The target is a bacterial toxin, with this sequence: MPAITLRPLAITDLAEIWNYIADDSEQRADGFIDLLDRKINTLARRPNIGRIRDELAEGLRSFPVDRYIIFYRSIQKGIEIVRVLHGARDINTVFNEDY

The starting antibody Fv, numbered sequentially along each chain, was: VH: QVQLVQSGAEVKKPGASVKVSCKGSGYLTLLSAIHWVRQAPGQRLEWIGEIIIGGLETKYNQKFKGRVTLTVDISASTAYMELSSLRSEDTAVYYCARSDVVDGPYRPFDIWGQGTLVTVSS VL: DVVMTQSPLSLPVTPGEPASISCRSSQSLVSSHGRSALNWYLQKPGQSPQLLIYGASKRFSGVPDRFSGSGSGTDFTLKISRVEAEDVGVYYCMQSLEFPYTFGQGTKVEIK

Co-folded model of the target and the binder:
Amino acid sequence: MPAITLRPLAITDLAEIWNYIADDSEQRADGFIDLLDRKINTLARRPNIGRIRDELAEGLRSFPVDRYIIFYRSIQKGIEIVRVLHGARDINTVFNEDY
Amino acid sequence: QVQLVQSGAEVKKPGASVKVSCKGSGYLTLLSAIHWVRQAPGQRLEWIGEIIIGGLETKYNQKFKGRVTLTVDISASTAYMELSSLRSEDTAVYYCARSDVVDGPYRPFDIWGQGTLVTVSS
Amino acid sequence: DVVMTQSPLSLPVTPGEPASISCRSSQSLVSSHGRSALNWYLQKPGQSPQLLIYGASKRFSGVPDRFSGSGSGTDFTLKISRVEAEDVGVYYCMQSLEFPYTFGQGTKVEIK
């Protein structure tokens, strides 16, 4: 059904998550990436289940997975994954595109 | 289980273009990259480029000097490689192969298509 | 481009005996995260390549334990502890650290 697009930074985010977990266990890293992939597909089918985050960027939504947060927005025929960030990150700083 | 099935053999003249398809018959994640690799008769494998399914981001081997274009039709689970301005040196078997873009630097090609022979002759 | 050099290029073996293939890169294949970006493939006669070893030493699922990989930096080795008839074909190393990804020349393993 719906299209899923990942921004280049979201792909980088996922790779860094894998590397962080893989320093302890590559099997756990693979498993967590698989979980994130499944959740992204769920969001594509049900894009309104994520929390509205218009205070960060217009149209942005977030959806937590374990200690990480998927940030995405709806597009015409699907969703765009904007970032996947650890929940302890300074989210406001990450989304301040002015500088 | 994932398989990559490629389009059939092609015979082309110098200067023409060829477009080879690579269809996934199974689950391909958005975090998969499809690579294209060729093998001329009696020669080593040569990497042509990659396309990341979810981001449609491409990387190309500079040897092909913009003659190659990689695309994906996500709804059809099909990747394409188009090679233009064909020369006799482009005669080779062309493979598609999958890797996972998030398993870091390993990038092993864990699933390969059956290969497509492209023959360029006058 | 990173140059990958294999030796030997031809390796006739007797079934049941060990085999060893060397792969050398023109620069280190260790990533910023400390992982080796070296993979080994086997291309059996008339077939597509198939993955054997990734990360220099990690055996891919379903690959028999007679295959092992070792090495770091620029020098890598694939070993077959006891060669079987089904192991004939051309073995390639590949680096995936830098674009373009590059392969070795191949080592043709065949039965004497």

Every structure and binding outcome here was computed rather than measured.

In round 1, the light-chain mutation L:K58D ranked far below the starting design as a predicted binder. L:K58, in CDR-L2, had formed a salt bridge with the toxin's E26, and the variant could not be placed reliably on the target. Aspartate probably turned that attraction into repulsion.

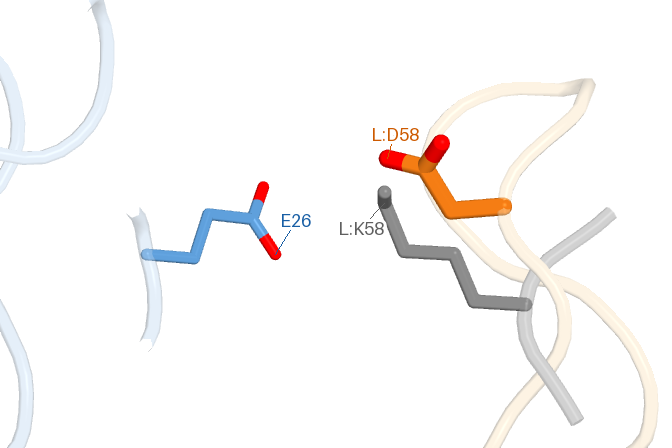
L:K58D is shown near toxin E26, with the old side chain gray, the new one orange and the target residue blue. The close-ups each come from a single predicted structure, whose polar contacts are dashed; the text counts only contacts that most of the models share.

Round 2 tried H:Y27H in the heavy chain and left the complex's predicted stability about the same. The CDR-H1 tyrosine had hydrogen-bonded to toxin D37, while histidine made no lasting contact, so that bond apparently mattered little here. The starting design remained the current lead.

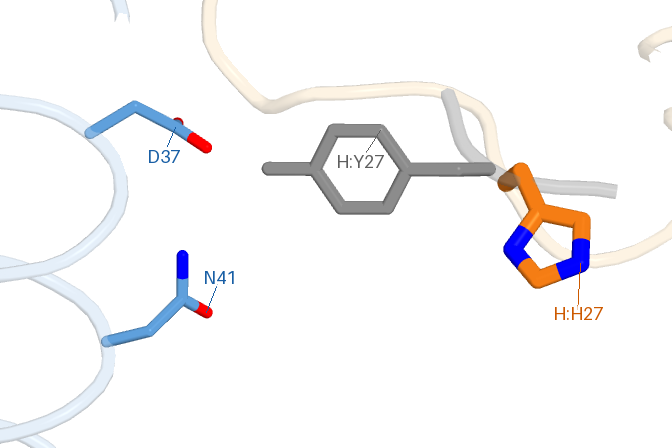
H:Y27H is shown with toxin D37 and N41.

Round 3's H:V102D badly underperformed the current lead in the predictions. The CDR-H3 valine had nestled against toxin L14, A15 and I33, and no trustworthy binding arrangement emerged with aspartate. Burying a charge among these nonpolar side chains was probably too costly.

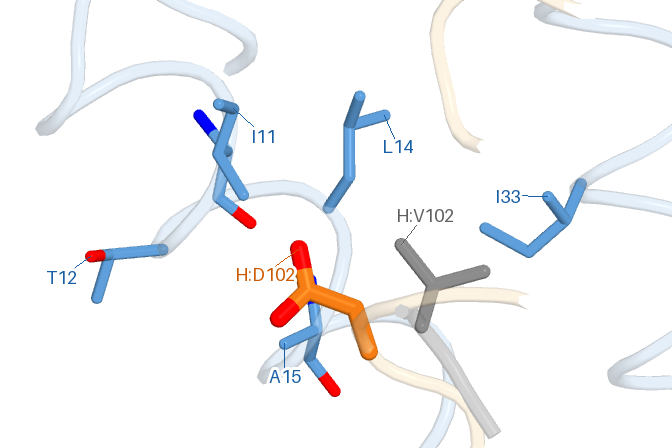
H:V102D is laid onto the earlier design's pose, near toxin L14, A15 and I33.

Swapping in H:D103R in round 4 gave a far stronger predicted binder, which became the current lead. The CDR-H3 aspartate had only grazed toxin W18, whereas arginine lay against W18 and I33 and formed a salt bridge with D34. Its long chain and positive tip seemed to suit this partly greasy, partly acidic surface, even though H:Y106 lost its packing against W18.

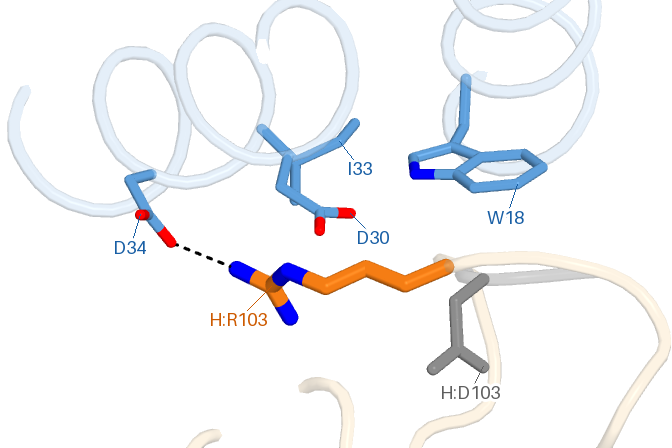
H:D103R appears among toxin W18, D30, I33 and D34.

With H:L30F+H:G55N in round 5, the design ranked higher in predicted binding and took over as the current lead. In CDR-H1, leucine had been resting on toxin I4, and the larger phenylalanine also reached L6, D37 and I40. The CDR-H2 asparagine, like the glycine before it, only skimmed the surface around L6 and I11. Elsewhere, H:Y106 gained packing against W18 and E26. The contacts point toward the phenylalanine, but neither mutation was tested alone.

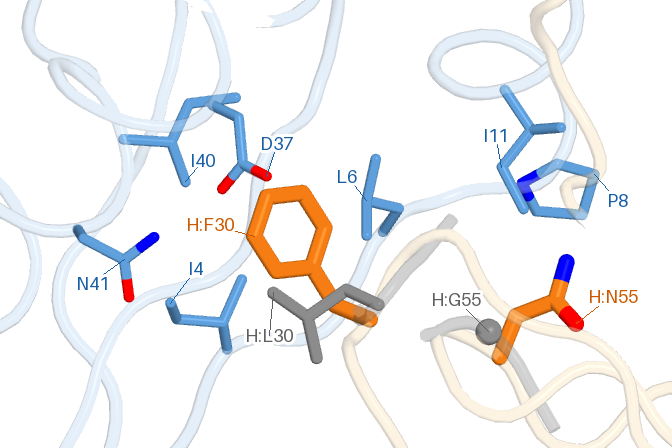
H:L30F+H:G55N is shown with toxin residues including I4, L6, I11, D37 and I40.

H:R103S, in round 6, destabilized the modelled complex. Serine still met toxin W18 but gave up I33 and the salt bridge to D34, suggesting that arginine's reach and charge mattered. The arginine stayed.

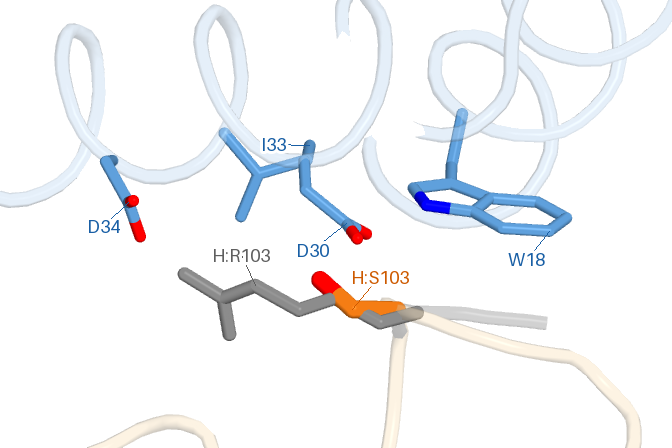
H:R103S is drawn beside toxin W18, D30, I33 and D34.

Round 7's H:I52P roughly matched the current lead in predicted binding and was not kept. The CDR-H2 isoleucine had merely brushed toxin I11, and proline held no consistent contact, so there was probably little to lose.

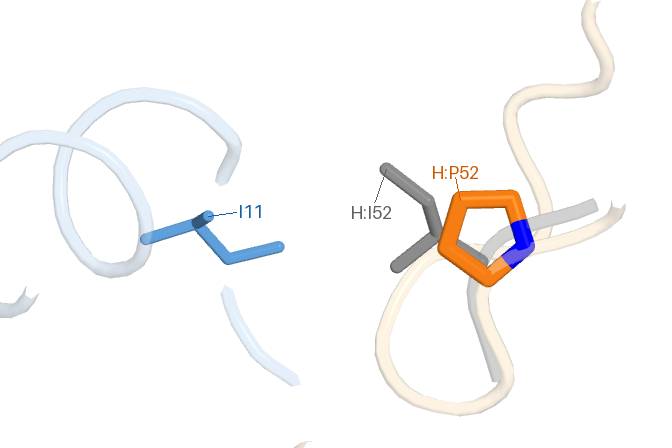
H:I52P is shown near toxin I11.

Round 8 swapped in H:T29S+H:N55I and produced a stronger predicted binder, the new current lead. In CDR-H1, serine hydrogen-bonded to toxin D37, where threonine had lacked a stable partner. Isoleucine turned asparagine's glancing contact into hydrophobic packing against L6 and I11. Packing also appeared between H:Y27 and D37, H:L31 and L14, and H:V101 and I11. Either mutation, or both, could have driven the gain.

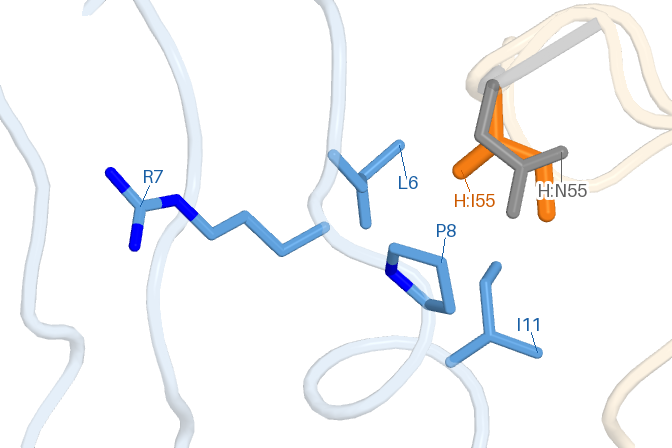
H:N55I appears with toxin L6, R7, P8 and I11.

With H:I55W in round 9, predicted binding fell below that of the current lead. Tryptophan kept toxin L6 but lay against R7 and P8 instead of I11, and H:V101 lost I11 too. The bulky ring seemed a poorer fit than the compact isoleucine.

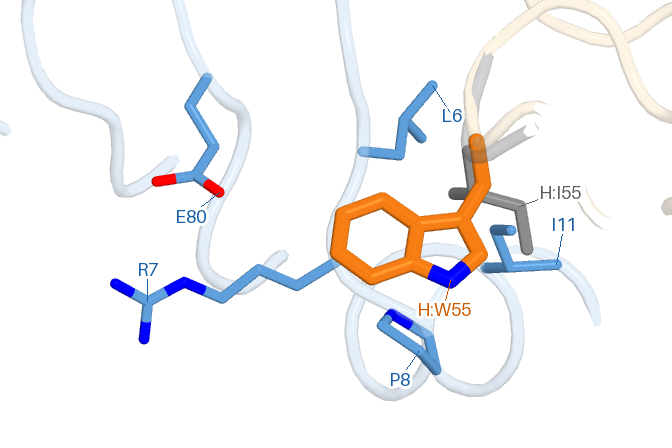
H:I55W is shown with toxin L6, R7, P8, I11 and E80.

Round 10's H:G54Q+H:R103Y greatly destabilized the predicted complex. H:G54, in CDR-H2, had made a backbone-to-backbone hydrogen bond with toxin L6; glutamine lost it and only grazed I4 and T5. Tyrosine covered W18, D30 and I33 but replaced the D34 salt bridge with a hydrogen bond. Both losses may have contributed.

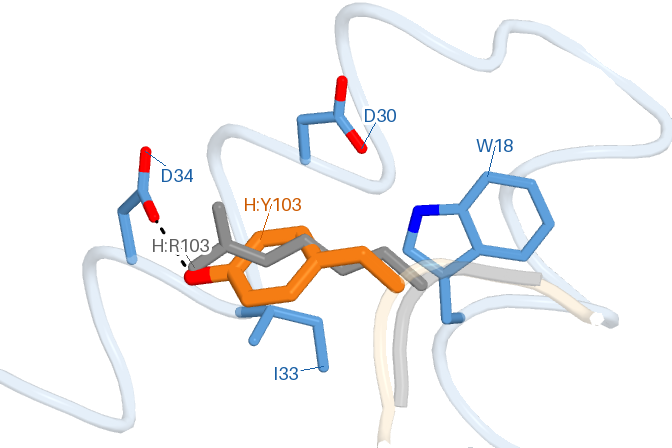
H:R103Y is drawn among toxin W18, D30, I33 and D34.

In round 11, H:Y27F+H:I55Y underperformed the current lead in computed binding. Lacking tyrosine's hydroxyl, H:F27 lost the hydrogen bonds to toxin D37 and N41 and leaned on M1 instead. H:Y55 kept I11 but traded L6 for P8, while H:L31 slipped off L14 and H:V101 off I11. The effects could not be separated, although another aromatic at H:55 had already fared worse alone.

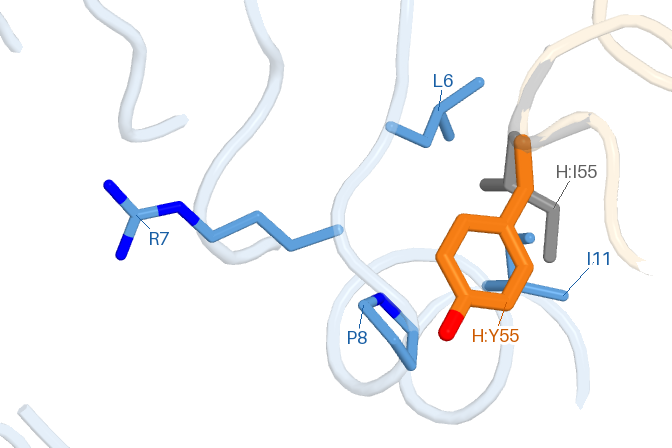
H:I55Y appears beside toxin L6, R7, P8 and I11.

Introducing H:G54Y+H:R103H in round 12 made for a far weaker predicted binder. The backbone bond to toxin L6 vanished again, perhaps because it needs a conformation that glycine adopts most easily. Histidine met D30 and I33 and hydrogen-bonded to D34, but lost W18 and the salt bridge. H:P105 picked up W18, while H:Y27 stopped packing against D37 and H:V102 against A15 and I33. Neither mutation could be singled out.

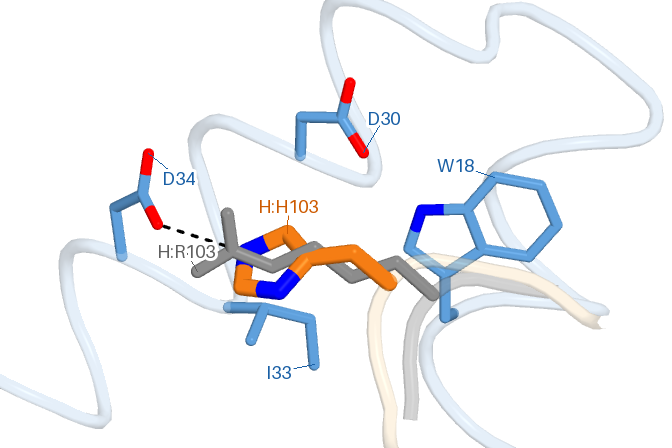
H:R103H is shown with toxin W18, D30, I33 and D34.

With H:L31F+H:Y106W, round 13's design ranked below the current lead as a predicted binder. In CDR-H1, phenylalanine added toxin I33 and D37 to leucine's L14 contact. In CDR-H3, tryptophan kept W18 but lost tyrosine's packing and hydrogen bond with E26. The bond from H:S29 to D37 also went, as did packing of H:V102 against A15 and L:R35 against A22. The larger side chains may have unsettled their surroundings.

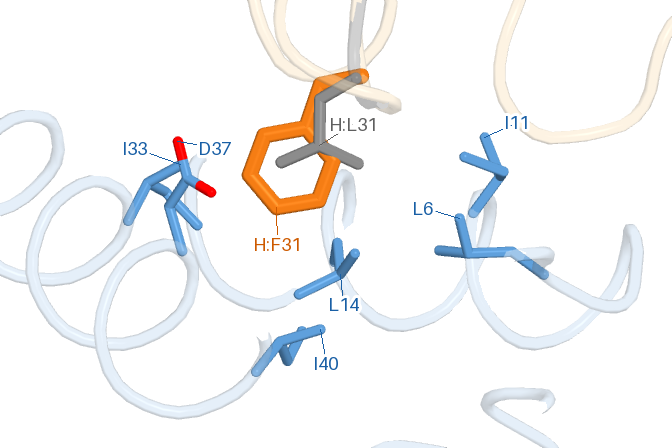
H:L31F is drawn with toxin residues including L14, I33 and D37.

H:I55W+H:Y106K, in round 14, sharply destabilized the modelled complex. Tryptophan again missed toxin I11, lying along T5 through P8, and lysine held neither W18 nor E26. H:L31 lost L14, H:V101 lost I11, and L:R35 exchanged its hydrogen bond to the A22 backbone for one to N19. The drop exceeded that of H:I55W alone, suggesting that a positive charge could not replace the tyrosine, even near a glutamate.

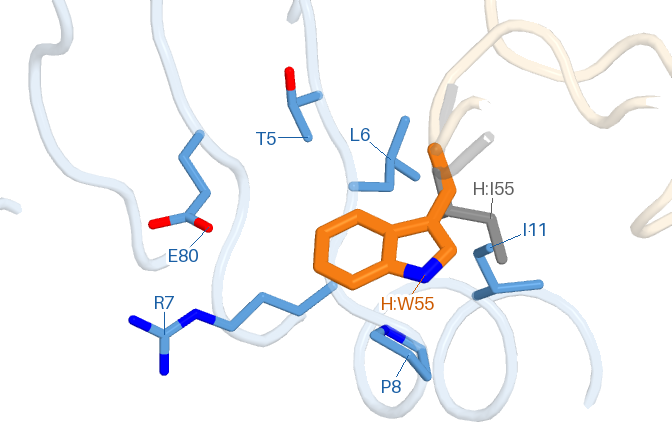
H:I55W appears with toxin T5 through P8, I11 and E80.

Round 15's H:V102Y+L:H33S fell short of the current lead in predicted binding. Tyrosine kept toxin I33 and reached W18 but abandoned valine's contacts with I11, L14 and A15. In CDR-L1, serine lost histidine's packing against N19. One replacement may have been too large, the other too small, or both.

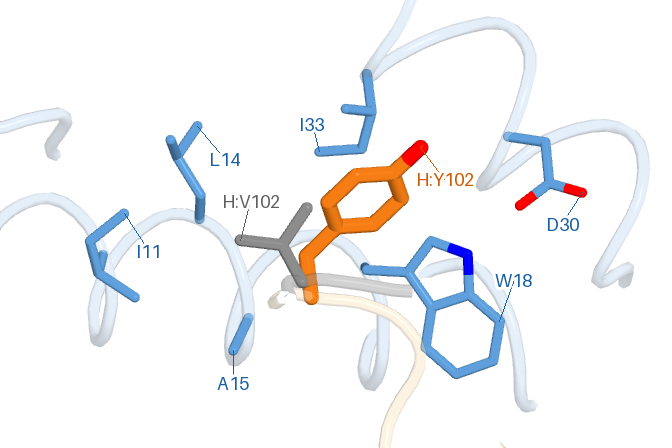
H:V102Y is shown among toxin I11, L14, A15, W18, D30 and I33.

The best design overall came from round 8. It carried H:T29S+H:L30F+H:G55I+H:D103R, had a confidently modelled interface and ranked far above the start in predicted binding: VH: QVQLVQSGAEVKKPGASVKVSCKGSGYLSFLSAIHWVRQAPGQRLEWIGEIIIGILETKYNQKFKGRVTLTVDISASTAYMELSSLRSEDTAVYYCARSDVVRGPYRPFDIWGQGTLVTVSS VL: DVVMTQSPLSLPVTPGEPASISCRSSQSLVSSHGRSALNWYLQKPGQSPQLLIYGASKRFSGVPDRFSGSGSGTDFTLKISRVEAEDVGVYYCMQSLEFPYTFGQGTKVEIK

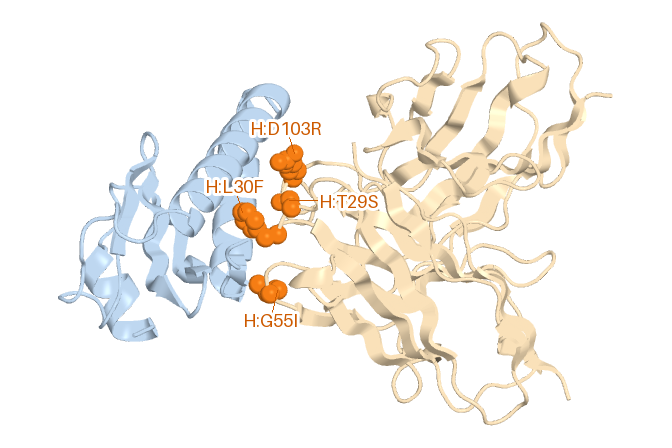
The whole final complex shows the toxin in pale blue, the binder in pale orange and the side chains that differ from the start as orange spheres.

Against this toxin, the predictions favor well-sized hydrophobic side chains flanked by partners for its acidic residues. The preferred nonpolar set is phenylalanine at H:30 against toxin I4, L6 and I40, leucine at H:31 against L14, isoleucine at H:55 against L6 and I11, and valine at H:102 among I11, L14, A15 and I33.

Around these, they favor arginine at H:103 for W18, I33 and D34, and lysine at L:58 for E26. L:R35 also bridges to D23 and E26, though it was never varied. Paired mutations lend less direct support to glycine at H:54 for the L6 backbone bond, serine at H:29 for D37, and tyrosine at H:106 for W18 and E26.

The predictions argue against aspartate at L:58, H:102 or H:103, a short side chain at H:103, and large aromatics at H:55. Extra bulk looks useful only where it adds contacts while preserving the key ones already there.